The patch this nanobody covers on its target, a bacterial TusA family sulfurtransferase, is built from loops and two helices. A largely nonpolar loop runs into the first helix, and beside it lies a more acidic stretch leading into the second.

The target sequence: MEIKETLDTRGMVCPMPVLKTAKRIKEVAKGVLLEVLADDEGAIEDFPAWCEQTGNTFVKYEKREDYFSFIIKKGE

The starting nanobody: QVQLQESGGGLVQAGGSLRLSCAAAGRTDDIYNIGWFRQAPGKEREFVGTMRWSDDATYYADSVKGRFIISRDNAKNTVYLQMNSLKPEDTAVYYCAALLRGRSSFFRGAYWGQGTQVTVSS

A model of the two together, with the target as the first chain:
Amino acid sequence: MEIKETLDTRGMVCPMPVLKTAKRIKEVAKGVLLEVLADDEGAIEDFPAWCEQTGNTFVKYEKREDYFSFIIKKGE
Amino acid sequence: QVQLQESGGGLVQAGGSLRLSCAAAGRTDDIYNIGWFRQAPGKEREFVGTMRWSDDATYYADSVKGRFIISRDNAKNTVYLQMNSLKPEDTAVYYCAALLRGRSSFFRGAYWGQGTQVTVSS
């Protein structure tokens, strides 16, 4: 899978990583993969829940040394 | 298992100030985050601001940044929303919401208060 954009939300507090993602994802095409970087562990619960409610796809997340990378696919 | 009670709402003239309180009771040991949201008639609930419990880090919606301040009383399970320079556009029901660590998100499973009305007259 090819990531088309990366959104950096490190330093932000829950729920801001998702809210910033929600704003950005309105500007990308259906099916695009967006990487979101966040260091607030609340994002681990936020992204799956938000994706389910909005019809976007939570693809995966990956823990790195001091932050997380979330992969979100723009839905319909 | 967590109950939240907002208070401090009321009627205030534009330019005035109000301080809202959000008192948490019940199982408060695992609180991860407290957020403030608001809903005006005919509009969707919108984010106002948030505080992370571990380090008191805060973030605010652009519409209130610099005018609203979230704080808490370390001796109590109470979070405050100090609202300054109020505008008619701030009129809404204000809600606080709490997250428990590893169990909830503001998008699913948060504990919500019943709300307190803030009305800003011009």

Every structure and binding effect here is computed from modelled interfaces, and none is measured. Residues are numbered sequentially along each chain, without an antibody numbering scheme. Each round edits the parent sequence, meaning the top design up to that point.

Round 1 is p.Tyr59Ser, in the binder's CDR2, where the tyrosine lies against the target's Met12, Val13 and Met16. Does it improve binding, or is it a liability?

Prediction: It improves binding. Ser59 gives up Met12, keeps Val13 and Met16, and hydrogen bonds to the Val13 backbone. The binder's Arg52 also settles against target Asp40. A short hydroxyl side chain probably fits this loop more closely than a ring. The edit joins the parent sequence.

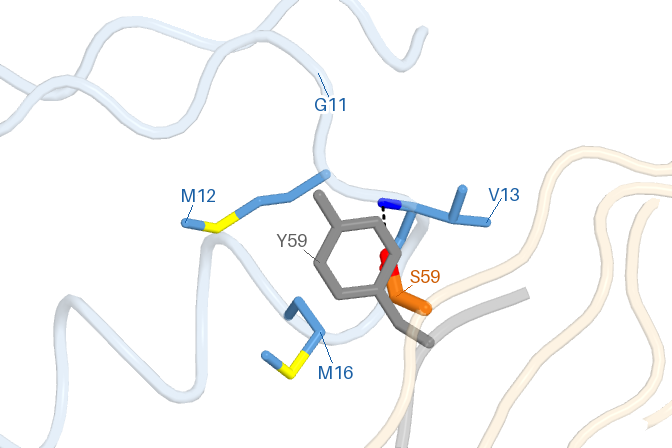
The p.Tyr59Ser site by target Met12, Val13 and Met16, with the old side chain gray, the new one orange and target residues blue. Throughout, dashed lines are the polar contacts of just the one model drawn; the text follows the consensus of the predictions, so the two can differ.

Round 2 tries p.Gly102Asn in CDR3, where the glycine only grazes target Glu45. Should we expect it to leave binding intact, or change it?

Prediction: Leave it about intact. Asparagine grazes Glu45 just as lightly, suggesting a position at the rim of the interface. The parent sequence stands.

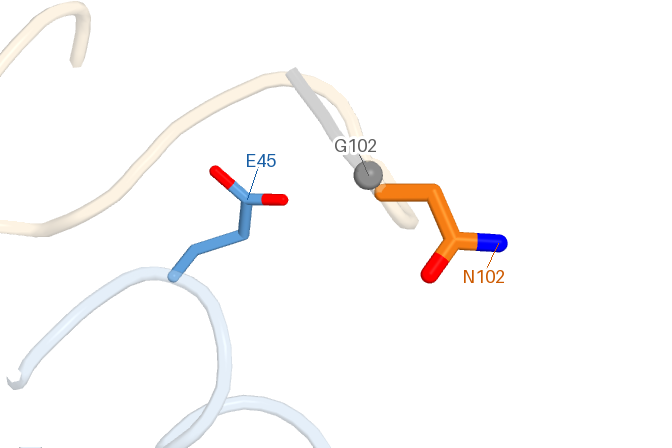
The p.Gly102Asn edit beside target Glu45.

Round 3 brings p.Phe106Lys, replacing a CDR3 ring that rests on target Cys14 and Pro15. Quick sanity check: gain, loss, or wash?

Prediction: A large loss. Lysine finds no lasting partner, and the binder's Tyr32, Thr50 and Ser105 lose touch with target Glu41, Cys14 and Glu45, respectively. A flexible, charged side chain is probably a poor cover for this nonpolar spot. Phe106 stays.

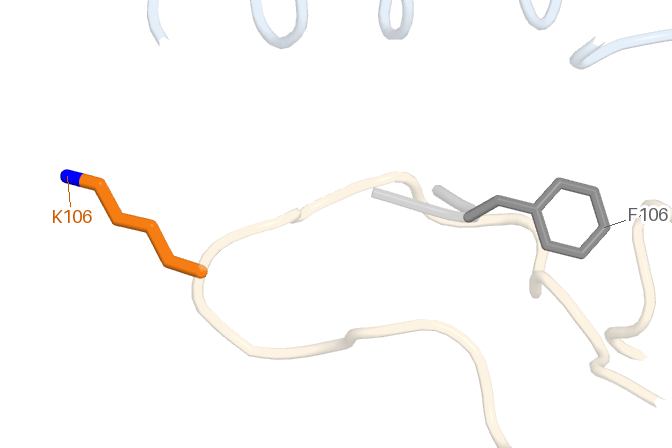
The p.Phe106Lys edit, with the old binder laid onto the new pose and no target residue close enough to draw.

Round 4 pairs p.Asn33Gly with p.Arg52Tyr. In CDR1, Asn33 hydrogen bonds to the target's Cys14 backbone, while CDR2's Arg52 lies against Val13 and Asp40 and forms a salt bridge with the latter. Is this variant better, worse, or the same as the parent sequence?

Prediction: Far worse, and it is dropped. The model cannot place it reliably, so there are no new contacts to read. Neither replacement can supply the old side chain's polar link, a plausible cause, but their effects cannot be separated.

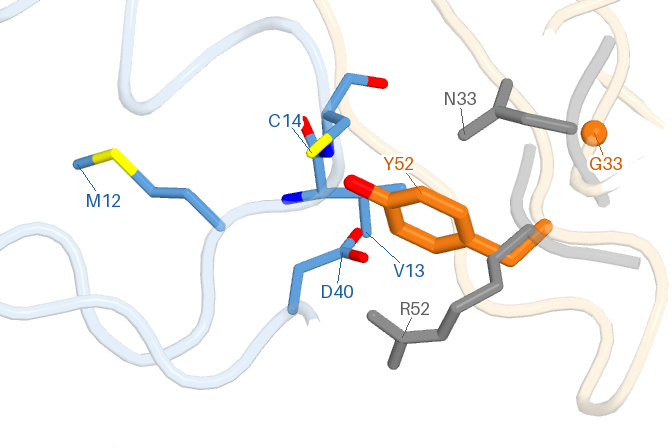
The p.Asn33Gly and p.Arg52Tyr variant laid onto the earlier pose, near target Val13, Cys14 and Asp40.

Round 5 is p.Ser104Tyr, at a CDR3 serine that just brushes target Glu45. Does the larger side chain help binding, or hurt it?

Prediction: Neither; it's about neutral. Tyrosine also does no more than brush Glu45, so its ring probably stays clear of the target. The parent sequence keeps serine.

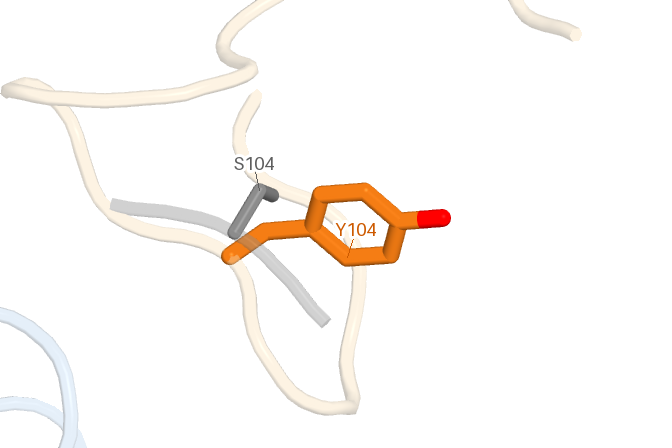
The p.Ser104Tyr edit, with no target residue near enough to draw.

Round 6 makes p.Asn33Trp, removing the CDR1 amide that hydrogen bonds to the target's Cys14 backbone. Will binding hold steady, or change?

Prediction: Change, for the better. Tryptophan lies across Cys14 and Pro15. The hydrogen bond goes, as do contacts from binder Tyr32 to Glu41, Ser59 to Met16 and Ser105 to Glu45. Covering the nonpolar loop with a broad ring apparently outweighs those losses. Trp33 enters the parent sequence.

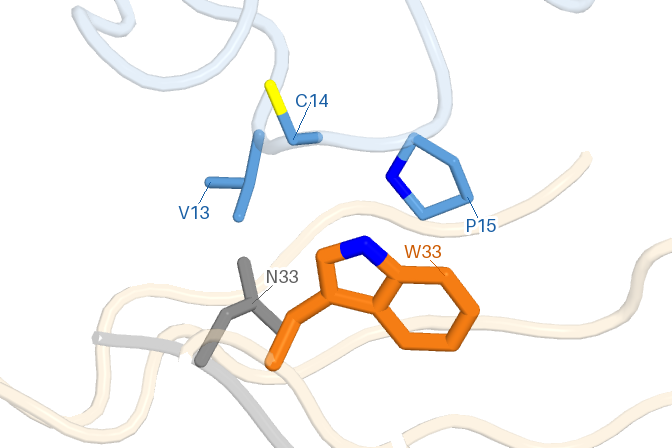
The p.Asn33Trp edit against target Val13, Cys14 and Pro15.

Round 7 combines p.Arg52Leu and p.Ser104Asp. The arginine touches target Val13 and pairs with Asp40, and the serine now sits at the fringe of target Ala49. Gain, loss, or wash?

Prediction: A heavy loss, with no trustworthy placement on the target. Leucine cannot form the salt bridge, and aspartate adds negative charge near an acidic helix. Either could be responsible, and neither is kept.

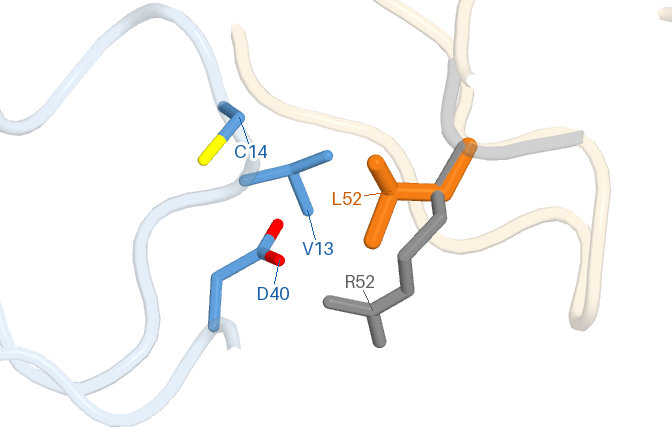
The p.Arg52Leu edit laid onto the earlier pose, beside target Val13, Cys14 and Asp40.

Round 8 couples p.Trp33Met with p.Gly102Phe. The tryptophan covers target Cys14 and Pro15, and the glycine skims Glu45. Does the pair bind better than the parent sequence, worse, or the same?

Prediction: Much worse. Met33 touches Val13 and Cys14 but leaves Pro15, and Phe102 makes no stable contact. The binder's Ser59 and Ser105 regain some contacts, while Thr50 slips off Val13 and Cys14 and Arg52 sits less snugly against Asp40. Losing the broad ring is a likely cause, though the phenylalanine may contribute. Both edits are discarded.

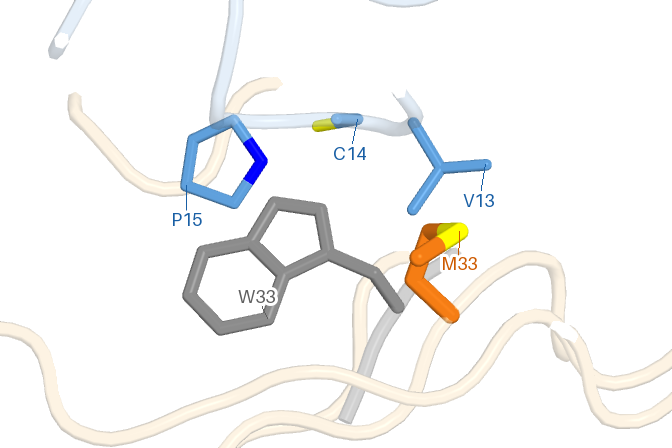
The p.Trp33Met edit near target Val13, Cys14 and Pro15.

Round 9 tests p.Ser59Trp, where the CDR2 serine touches target Val13 and hydrogen bonds to its backbone. Is the edit an asset to binding, or a liability?

Prediction: A serious liability. No dependable binding arrangement emerges. Tryptophan removes the hydroxyl and probably crowds the loop, consistent with serine outperforming tyrosine earlier. Ser59 remains.

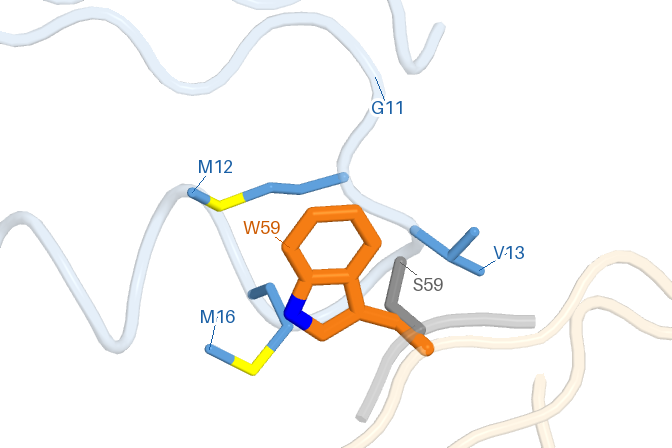
The p.Ser59Trp variant laid onto the earlier pose, by target Met12, Val13 and Met16.

Round 10 is p.Thr50Val. This CDR2 threonine nestles against target Val13, Cys14 and Pro15 and hydrogen bonds to the Cys14 backbone. Should we expect binding to stay intact, or shift?

Prediction: It stays roughly intact. Valine, similar in shape, touches the same residues without the hydrogen bond, although the binder's framework Phe47 loses Pro15. Nonpolar fit seems sufficient here. The parent sequence is unchanged.

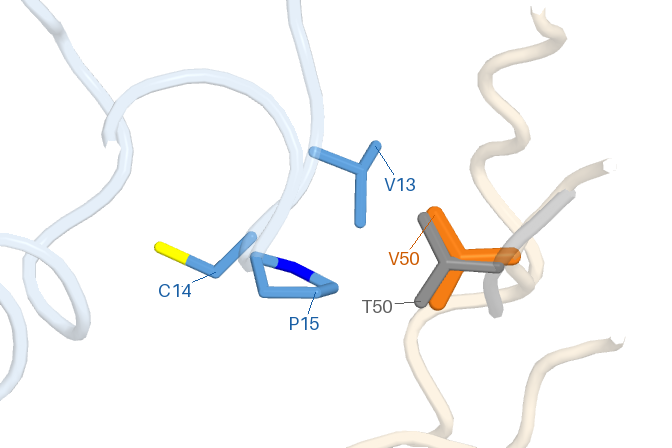
The p.Thr50Val edit against target Val13, Cys14 and Pro15.

Round 11 joins p.Thr58Ser and p.Phe107Leu. CDR2's Thr58 is only marginally in contact with target Val13, while CDR3's Phe107 now rests on Pro15 and Leu19. Quick check: gain, loss, or wash?

Prediction: Gain. Ser58 remains marginal, Leu107 keeps only Pro15, and a salt bridge appears between the binder's framework Asp62 and target Lys20. The smaller side chains may let the binder settle differently, but neither edit can be credited alone. Both join the parent sequence.

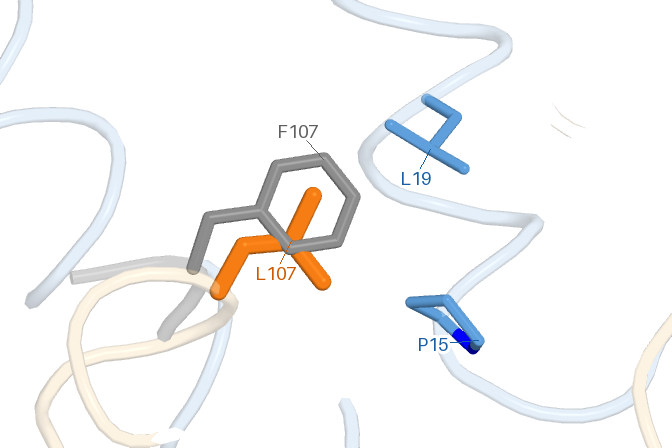
The p.Phe107Leu edit beside target Pro15 and Leu19.

Round 12 tries p.Thr50Ser with p.Leu99Ala. Thr50 still touches target Val13, Cys14 and Pro15 and bonds to the Cys14 backbone, while CDR3's Leu99 grazes Asp46. Is the variant better, worse, or the same?

Prediction: About the same. Ser50 keeps the hydrogen bond but sheds the close packing, and Ala99 has no consistent partner. Binder Tyr32 picks up Cys14, while Ser59 loosens against Val13. Taken with the valine result, this suggests that position 50 can manage with either shape or a hydroxyl. Neither edit is adopted.

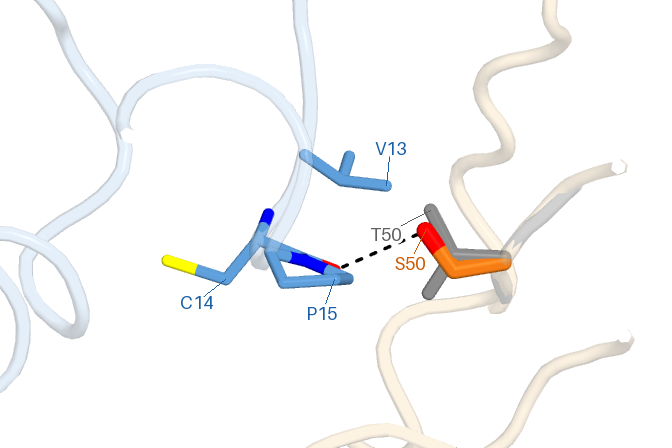
The p.Thr50Ser edit near target Val13, Cys14 and Pro15.

Round 13 makes p.Gly102Tyr, at the CDR3 glycine that skims target Glu45. Does it strengthen binding, or weaken it?

Prediction: Neither, to any clear degree. Tyrosine also just skims Glu45, and binder Tyr32 gains contact with Cys14. As with asparagine, the side chain probably has little to engage. Glycine stays.

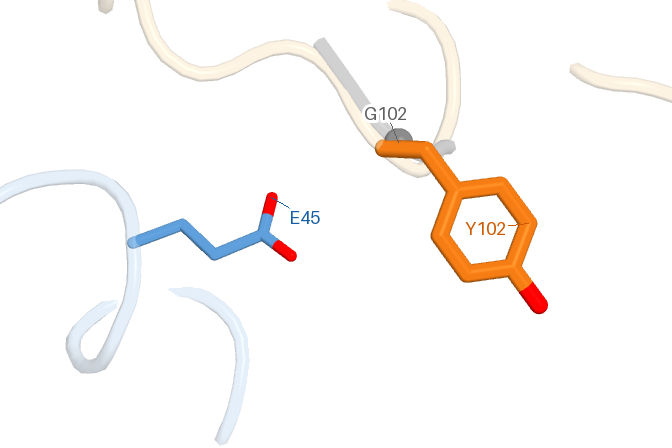
The p.Gly102Tyr edit beside target Glu45.

Round 14 is p.Ser59Tyr, restoring the starting residue in place of the serine that touches target Val13 and bonds to its backbone. Will this leave binding alone, or change it?

Prediction: Change it, sharply for the worse. The model finds no convincing fit, although the starting design accommodated this tyrosine. The edits adopted since may leave less room for a ring, but no contacts are available to confirm that. Serine is retained.

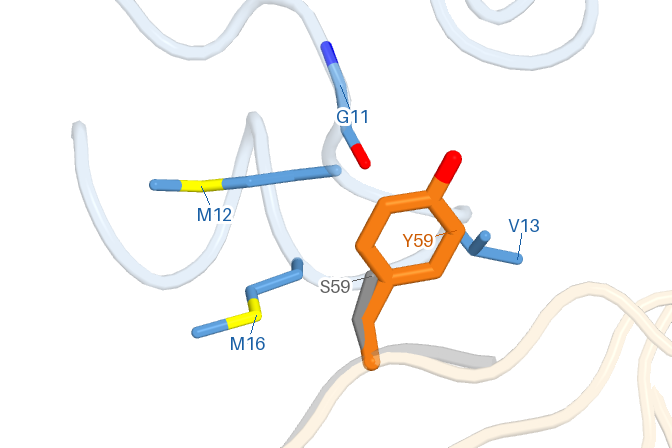
The p.Ser59Tyr variant laid onto the earlier pose, near target Met12, Val13 and Met16.

Round 15 pairs p.Arg52Ser with p.Gly102Lys. The arginine lies along target Val13 and bridges to Asp40, and the glycine is at the edge of Glu45. Gain, loss, or wash?

Prediction: A large loss, so neither is kept. Ser52 makes no sustained contact, and Lys102 only brushes Glu45. Binder Tyr32 gains Cys14 but eases off Asp40, Leu107 leaves Pro15, and Ser105 loses a backbone hydrogen bond to Gln53. Since position 102 tolerated other single edits, the missing salt bridge is the likelier cause.

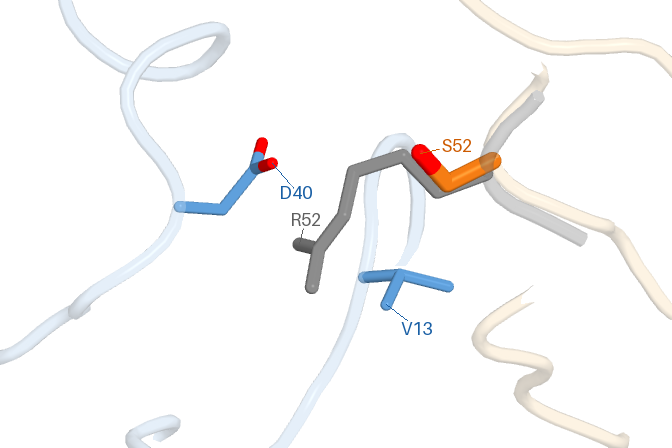
The p.Arg52Ser edit by target Val13 and Asp40.

Round 16 is p.Trp33Asn, returning the starting residue where tryptophan covers target Cys14 and Pro15. Is binding better, worse, or the same as for the parent sequence?

Prediction: Far worse. Asparagine recovers its hydrogen bond to the Cys14 backbone, and binder Ser59 regains Met16. However, Phe106 loses target Val18 and Asp46, and Ser105 loses its bond to Gln53. Tryptophan may both cover the loop and help position CDR3, and it stays.

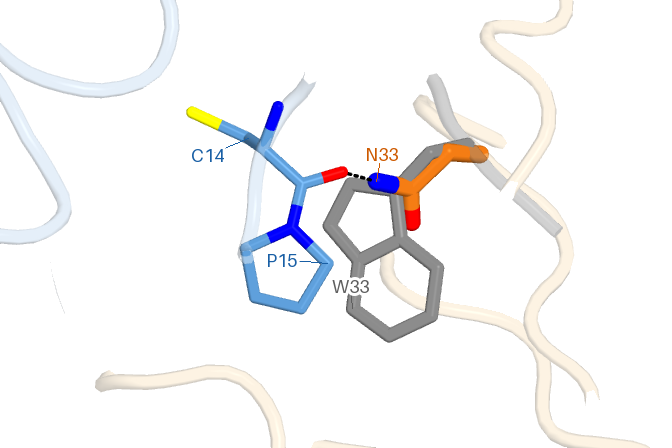
The p.Trp33Asn edit next to target Cys14 and Pro15.

The best design overall comes from round 11 and carries p.Asn33Trp, p.Thr58Ser, p.Tyr59Ser and p.Phe107Leu. It is predicted to bind far better than the start, with a confidently modelled interface.

Its sequence: QVQLQESGGGLVQAGGSLRLSCAAAGRTDDIYWIGWFRQAPGKEREFVGTMRWSDDASSYADSVKGRFIISRDNAKNTVYLQMNSLKPEDTAVYYCAALLRGRSSFLRGAYWGQGTQVTVSS

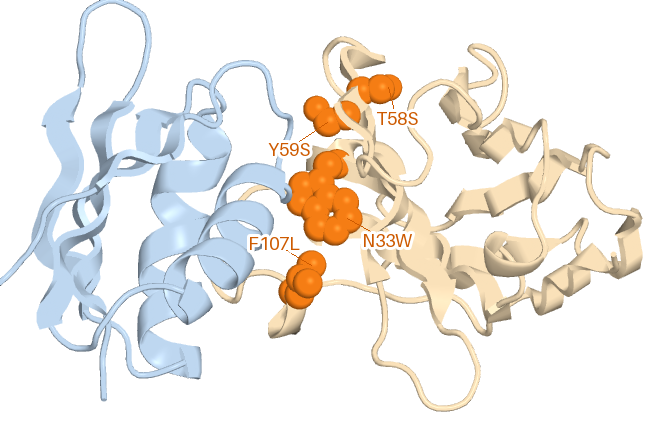
The final complex, with the target pale blue, the binder pale orange and side chains that differ from the start as orange spheres.

For this target, the predictions favor nonpolar cover around Cys14 and Pro15. On the binder, that means a broad tryptophan at 33 and a phenylalanine at 106, which in the final model lies against target Pro15, Val18, Leu19, Asp46 and Trp50. Binder Phe47 and Leu107 add to the cover. Position 50 accepts a compact side chain, with or without a hydroxyl, while 59 does best with a small serine that reaches the target's Val13 backbone.

Around that core, the models favor keeping binder Arg52 and Tyr32 on target Asp40, and Asp62 paired with Lys20. Every variant lacking Arg52 is predicted to be far worse, though each also carries another edit. The predictions argue against bulky rings at 59, lysine at 106 and a return to asparagine at 33, and they show little to gain from the edits tried at the rim positions 102 and 104.